User: What chemical problem does this site on the Salmonella enterica DsbA family protein pose for a nanobody?

Expert: It combines greasy helical surfaces with a strand whose backbone offers hydrogen bonds, so a binder has to cover nonpolar side chains while satisfying polar groups. All structures and binding outcomes here are computed from a model, not measured.

User: These are the sequences, each numbered sequentially rather than by an antibody scheme.

Target: MTLNKTVTSDVQENTTIVEFFSFYCPPCYFFSQKLGIDNAIRDSLPAGQKMVKYHAGFLGELGDELTRAWSVAMVAGLEERVEPLLFDAVMVSRTLKTPEDIRAVFVKAGLSAEEYDRMLTSQEVAS

Starting nanobody: QVQLQESGGGLVQAGGSLRLSCAASGSISSISVMGWYRQAPGKEREFVAGILNAGITLYADSVKGRFTISRDNAKNTVYLQMNSLKPEDTAVYYCAVFSFPGRGNVINLLGYFLYWGQGTQVTVSS

The predicted pose of the binder on its target:
């Protein structure tokens, strides 16, 4: 709503908008994957504001594993590649049954199984 | 806590136009999507159009180019202009509001509130 330029000083350029989602969350799937609302929001953010997404682990059988996997994606810069694949595996094909299925998505996205496994236990992902 | 009042439905001939309105009373968060879903007999409820409070619009492919969504933030009212109506557009149209309550810089999509109107019938005769 407000497109006010009153506070256009450089002081506010680094404010980060934090979004929480889950791969098991049907509205999250619909808005991000079918409607593209996250990208539309990012494109509309005032200069100096960024949006970062974090996975909440309390939904679904693999919720905690997906939170760790999402951290791997964030550290490896693979969010845009794995997000649609993981949503599809959870919501559409319903093929995501084991932690090994999550790893297979990352392999498809270009991260080797060994590197994925190594990153899962790294301090950067654990934080 | 949010109540939605729909209006504008009715009977119209194919090729005609209708304009739906939905006024929201109560407090809607600074990040919200107001929009419309529809449900034809025997079918699942489907998304039609949505608009963020910043003015970004989203449309289902089946209505793109024929329907226009708009929003008056001062009145908390969303409008759906439906042109070139077809018999396939016959359905109960529901106003919907997704309100994402947040504090400062945090948006929790898992904590959203979803509000529905009671629906308004749109019937397009051939």
């Amino acid at each position: 709503m407000t497109l006010n330029k009153t506070v256009t000083s450089d002081v506010q350029e680094n404010t980060t908008i934090v979004e929480f989602f889950s791969f098991y969350c049907p509205p999250c799937y619909f808005f991000s994957q079918k409607l593209g609302i996250d990208n539309a929001i990012r494109d509309s953010l005032p200069a100096g504001q960024k949006m970062v997404k974090y996975h909440a682990g309390f939904l679904g059988e693999l919720g905690d594993e997906l939170t760790r996997a999402w951290s791997v994606a964030m550290v490896a810069g693979l969010e845009e590649r794995v997000e649609p694949l993981l949503f599809d595996a959870v919501m559409v094909s319903r093929t995501l049954k084991t932690p090994e299925d999550i790893r297979a998505v990352f392999v498809k996205a270009g991260l080797s199984a060994e590197e994925y496994d190594r990153m899962l236990t790294s301090q950067e992902v654990a934080s | 806590q949010v109540q939605l009042q729909e209006s504008g439905g009715g009977l119209v001939q194919a090729g005609g136009s209708l304009r739906l309105s939905c006024a929201a009373s109560g407090s809607i968060s600074s990040i919200s999507v107001m929009g419309w879903y529809r449900q034809a007999p025997g079918k699942e409820r489907e998304f039609v159009a949505g608009i963020l409070n910043a003015g970004i619009t989203l449309y289902a492919d089946s209505v793109k180019g024929r329907f226009t969504i708009s929003r008056d933030n001062a009145k908390n009212t969303v409008y759906l202009q439906m042109n070139s109506l077809k018999p396939e557009d016959t359905a109960v149209y529901y106003c919907a509001v997704f309100s994402f309550p947040g504090r400062g810089n945090v948006i929790n999509l898992l904590g959203y509130f979803l509000y529905w109107g009671q629906g308004t019938q749109v019937t397009v005769s051939s």

The first round edits the binder with I31->N, N53->S and L58->F. What happens?

Expert: Predicted affinity is higher, and this becomes the baseline. The pose shifts, and CDR2 position 58 goes from touching target L35 and I37 to covering I37, A40 and I41. A ring plausibly suits that nonpolar helix. Positions 31 and 53 make no steady contact before or after, but no edit is isolated.

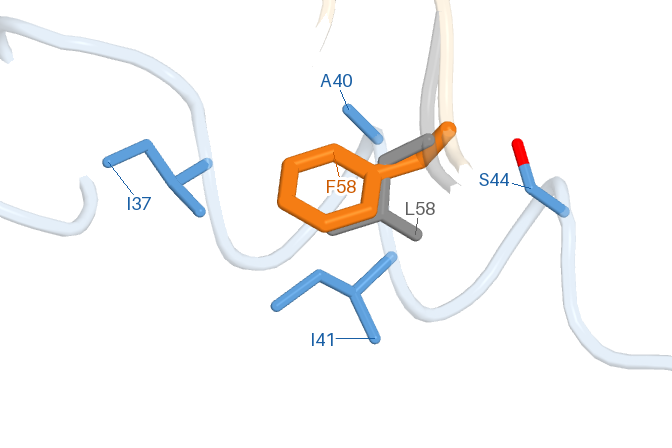
L58->F near target I37, A40 and I41, with the old side chain gray (overlaid on the new pose), the new orange and the target blue. Only one of the repeated predictions is pictured each time, with dashes for its possible hydrogen bonds; the text goes by what most predictions agree on, which may be fewer bonds.

User: What about A54->P in CDR2 with L114->F in CDR3?

Expert: The pair scores far below the baseline. The old residues only graze target K5 and F30, respectively, yet the model now cannot place the binder reliably. Proline might distort its loop, though either edit could be responsible.

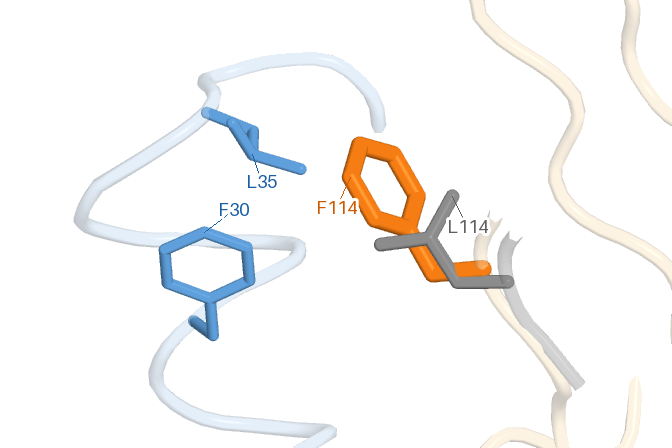
L114->F beside target F30 and L35.

User: And A54->I alone?

Expert: Predicted binding is stronger, so the edit is kept. Alanine brushes target K5, while isoleucine reaches V7 and I17. The contact is light, but a larger hydrocarbon probably suits those nonpolar neighbours.

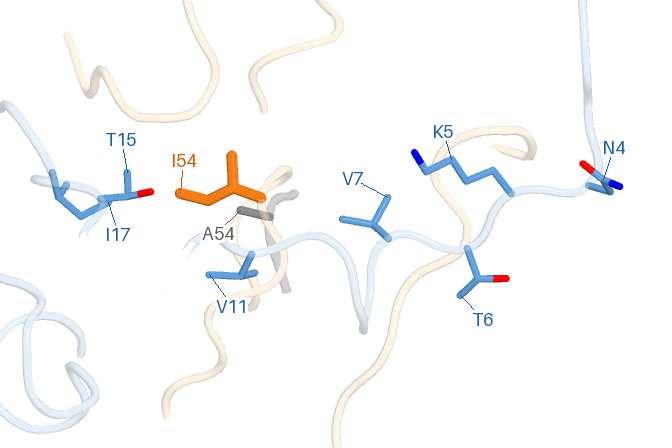
A54->I with target K5, V7 and I17.

User: How does I54->A with F98->R fare?

Expert: It is far inferior by the score. Position 54 loses its contacts, and the pose shifts. In CDR3, F98 lies against target F31, L35 and I37, whereas arginine retains only F31. A charge is probably unwelcome in that oily patch, although the reversion may contribute.

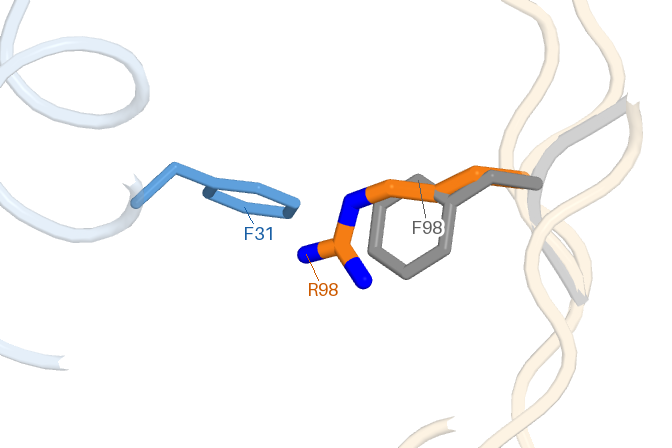
F98->R beside target F31, with the old binder overlaid on the new pose.

User: What does L114->R do?

Expert: It is predicted to diminish binding sharply. Leucine skims target F30 and L35. Arginine presses against F30, but binder Y37 loses its hydrogen bond to the target L35 backbone, and binder Y112 leaves target F31. The charge may disturb this nonpolar edge.

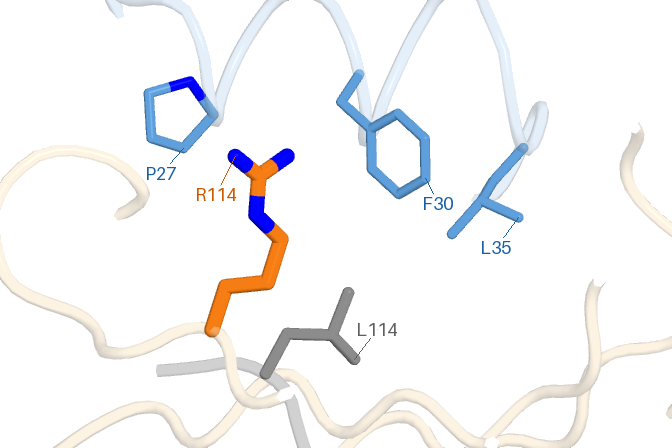
L114->R near target P27, F30 and L35.

User: What about L110->A and Y112->L, both in CDR3?

Expert: Predicted affinity is lower. L110 nestles among target F21, C25, C28 and F58, while alanine merely brushes F20 and F58. Leucine at 112 keeps target F31 but gives up tyrosine's packing and backbone hydrogen bond with P27. Either loss could matter.

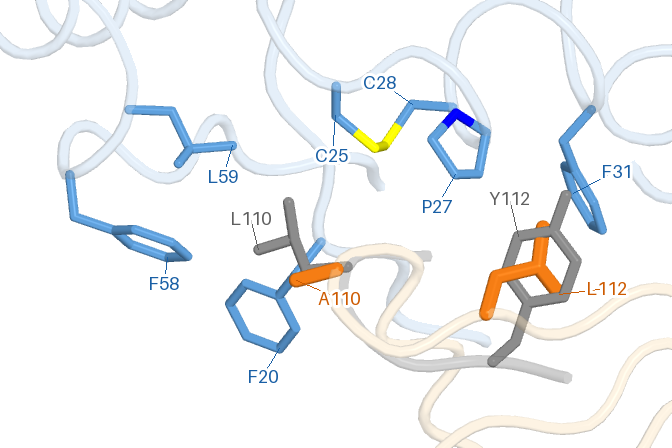
L110->A and Y112->L around target C25, P27, C28, F31 and F58.

User: And M34->R in CDR1 with G111->N in CDR3?

Expert: This scores far above the baseline and replaces it. Neither position touches the target steadily, before or after, so direct contacts do not explain the gain. Elsewhere, binder I54 settles against target I17 and binder L110 against target F20, hinting at an indirect effect on loop shape.

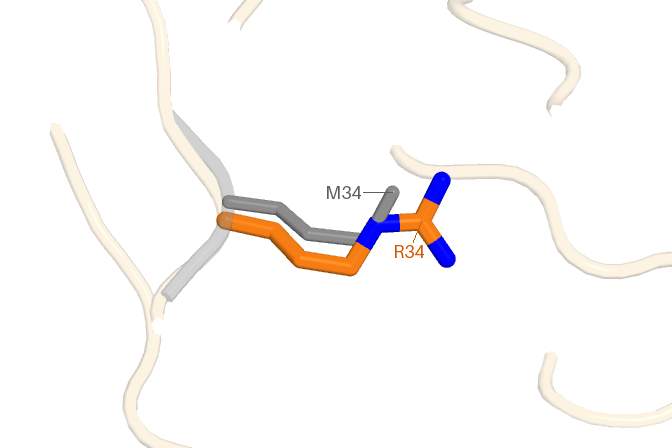
M34->R, with no target residue close enough to draw.

User: How does F100->Y in CDR3 compare?

Expert: Predicted binding is much weaker. Phenylalanine rests on target F31, whereas tyrosine has no steady contact, and binder F98 also loses target L35. The added hydroxyl may fit poorly in this hydrophobic cluster.

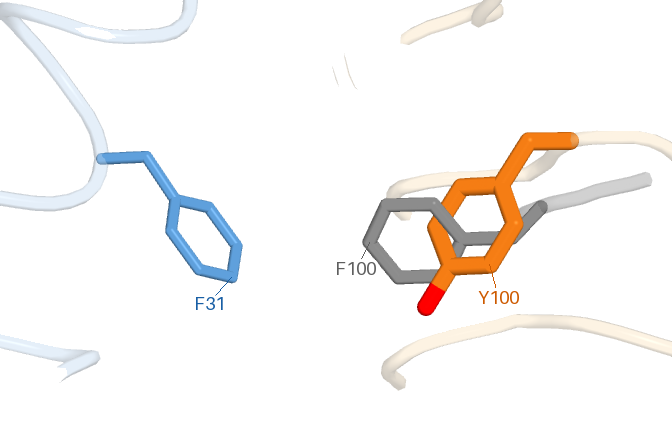
F100->Y beside target F31.

User: What about Y59->L in CDR2 with N105->L in CDR3?

Expert: Together they score far below the baseline. Either residue at 59 only grazes target A40 and S44. Leucine at 105 keeps target T15 and the backbone pairing with V18, and adds I17, but cannot make asparagine's hydrogen bond to the T16 backbone. That may cost something, though the edits are not separated.

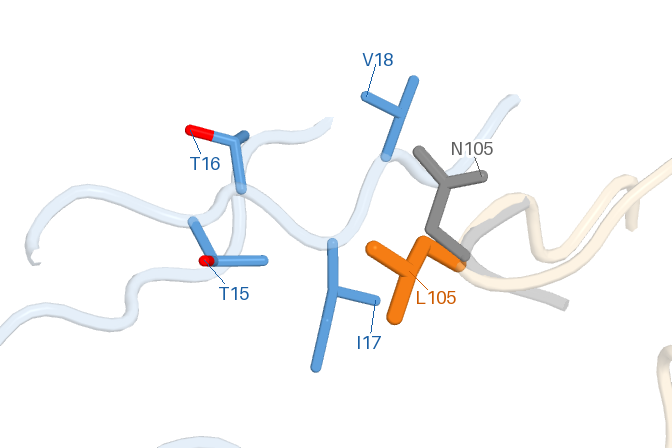
N105->L along target T15, T16, I17 and V18.

User: And I54->A with F58->L?

Expert: These reversions are predicted to diminish binding greatly. Alanine loses target I17, while leucine holds A40 and I41 but drops I37. Shrinking both side chains seems to leave CDR2 covering too little nonpolar surface.

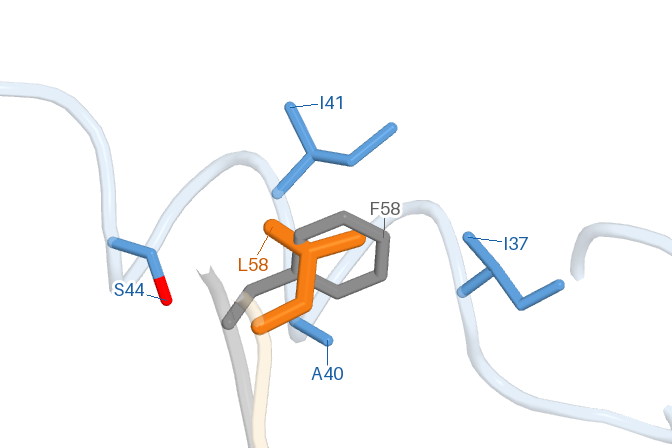
F58->L beside target I37, A40, I41 and S44.

User: What does Y59->T do?

Expert: Predicted affinity is essentially unchanged, and the baseline stays. Threonine, like tyrosine, only skims target A40 and S44, so the ring appears dispensable. That casts some suspicion on N105->L in the earlier pair.

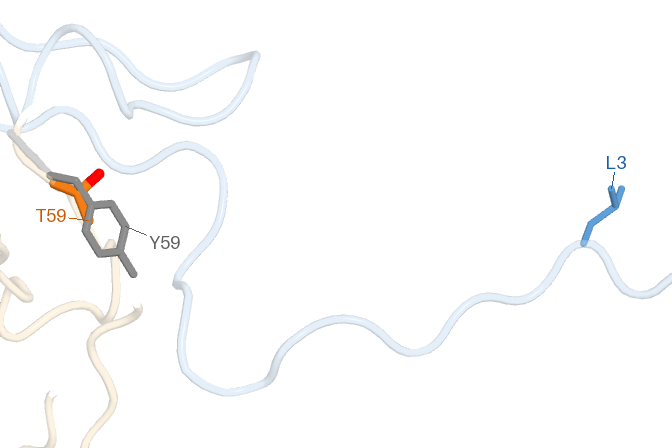
Y59->T with target L3.

User: How about F98->Y?

Expert: It scores level with the baseline and is not adopted. Tyrosine keeps target F31 but loses L35 and I37. Arginine loses those too, so retaining an uncharged ring may count for more than those contacts.

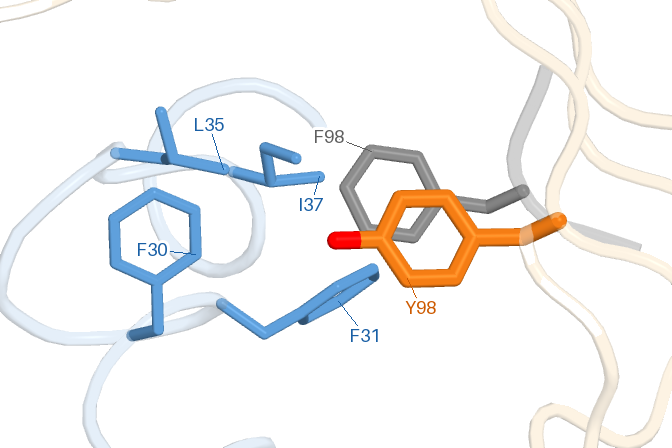
F98->Y among target F30, F31, L35 and I37.

User: And I54->A by itself?

Expert: Predicted binding is weaker. The contact with target I17 disappears, and binder F98, F100 and L110 each lose some packing. This supports a role for isoleucine's bulk. The drop is smaller than when paired with F58->L, suggesting that binder F58 contributes too.

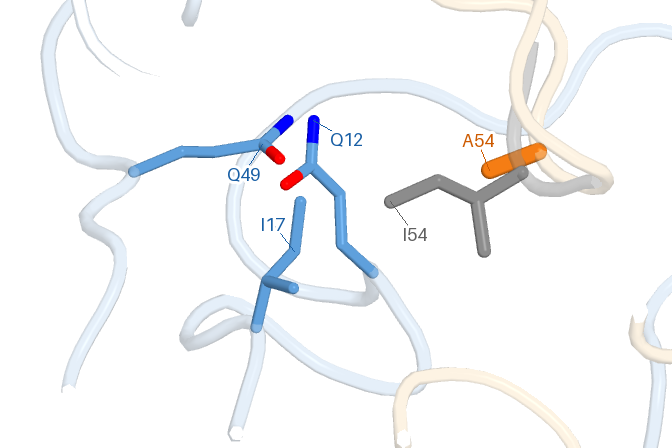
I54->A near target Q12, I17 and Q49.

User: What about L52->I, I56->H and F58->Q, all in CDR2?

Expert: The combination is far inferior by the score, and the pose shifts. Position 52 trades target I17 and I41 for I37, position 56 trades P46 and Q49 for A40, and position 58 leaves I37, A40 and I41 for L35. Polar replacements probably suit this greasy face badly, but no single edit can be blamed.

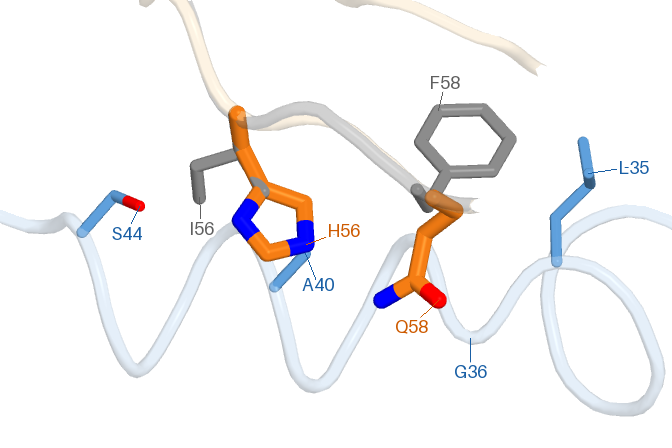
F58->Q and I56->H near target L35, A40 and S44, with the old binder overlaid on the new pose.

User: How do N105->R and N108->Y in CDR3 fare?

Expert: Predicted affinity is about the same, so neither is kept. Arginine keeps the pairing with target V18 and replaces the T16 hydrogen bond with bonds to Q49 and the N14 backbone. Position 108 goes from grazing target F20 to packing against it, while binder L110 loses that contact. Gains and losses may cancel.

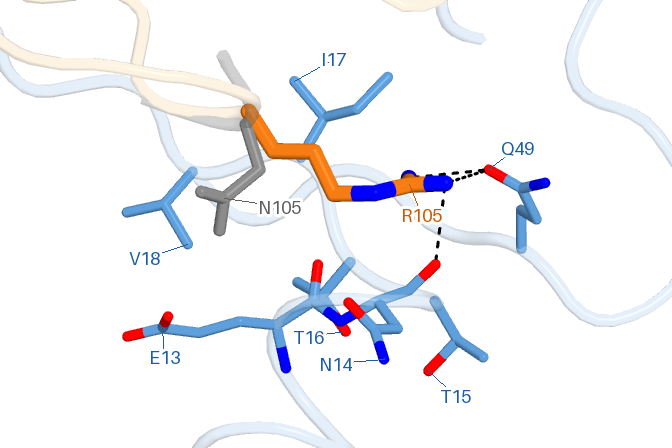
N105->R along target N14 to V18 and Q49.

User: And N105->F?

Expert: It scores below the baseline. The ring only brushes target T15, T16 and V18, losing both the T16 hydrogen bond and the backbone pairing. Taken with leucine and arginine, this suggests that position 105 prefers a hydrogen-bond donor.

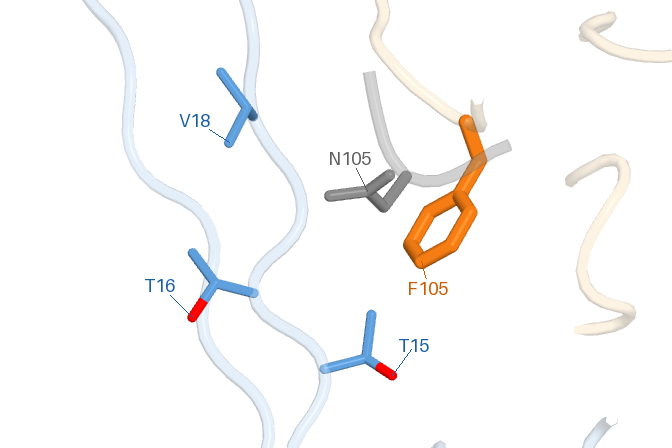
N105->F beside target T15, T16 and V18.

User: Which design is best overall?

Expert: The one from round seven, carrying I31->N, M34->R, N53->S, A54->I, L58->F and G111->N. It scores far above the start, with a confidently modelled interface.

Final nanobody: QVQLQESGGGLVQAGGSLRLSCAASGSISSNSVRGWYRQAPGKEREFVAGILSIGITFYADSVKGRFTISRDNAKNTVYLQMNSLKPEDTAVYYCAVFSFPGRGNVINLLNYFLYWGQGTQVTVSS

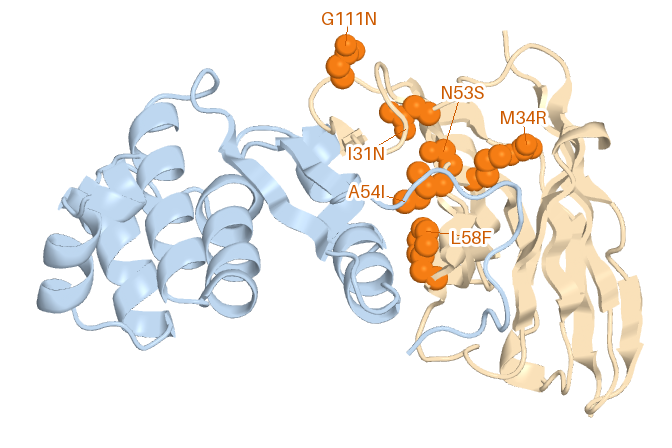
The final complex, with the target pale blue, the binder pale orange and side chains that differ from the start as orange spheres.

User: So what does this target want from a binder?

Expert: The predictions favor a CDR3 that pairs backbone to backbone with target V18 and F20 through binder N105, I107 and L109, with a hydrogen-bonding side chain at 105. They favor aromatic rings at binder 98 and 100 against target F31, specifically phenylalanine at 100. Binder L110 by the target cysteines and Y112 on target P27 look useful, though they are only tested together.

In CDR2, they favor hydrophobic bulk: I54 against target I17, and F58 over target I37, A40 and I41. Binder R34 and N111 are favored as a pair despite lacking steady contacts, while 59 tolerates threonine.

Avoid arginine at binder 114, tyrosine at 100, phenylalanine at 105 and alanine at 54. Evidence from combined edits also argues against arginine at 98, proline at 54 and polar residues at 56 and 58.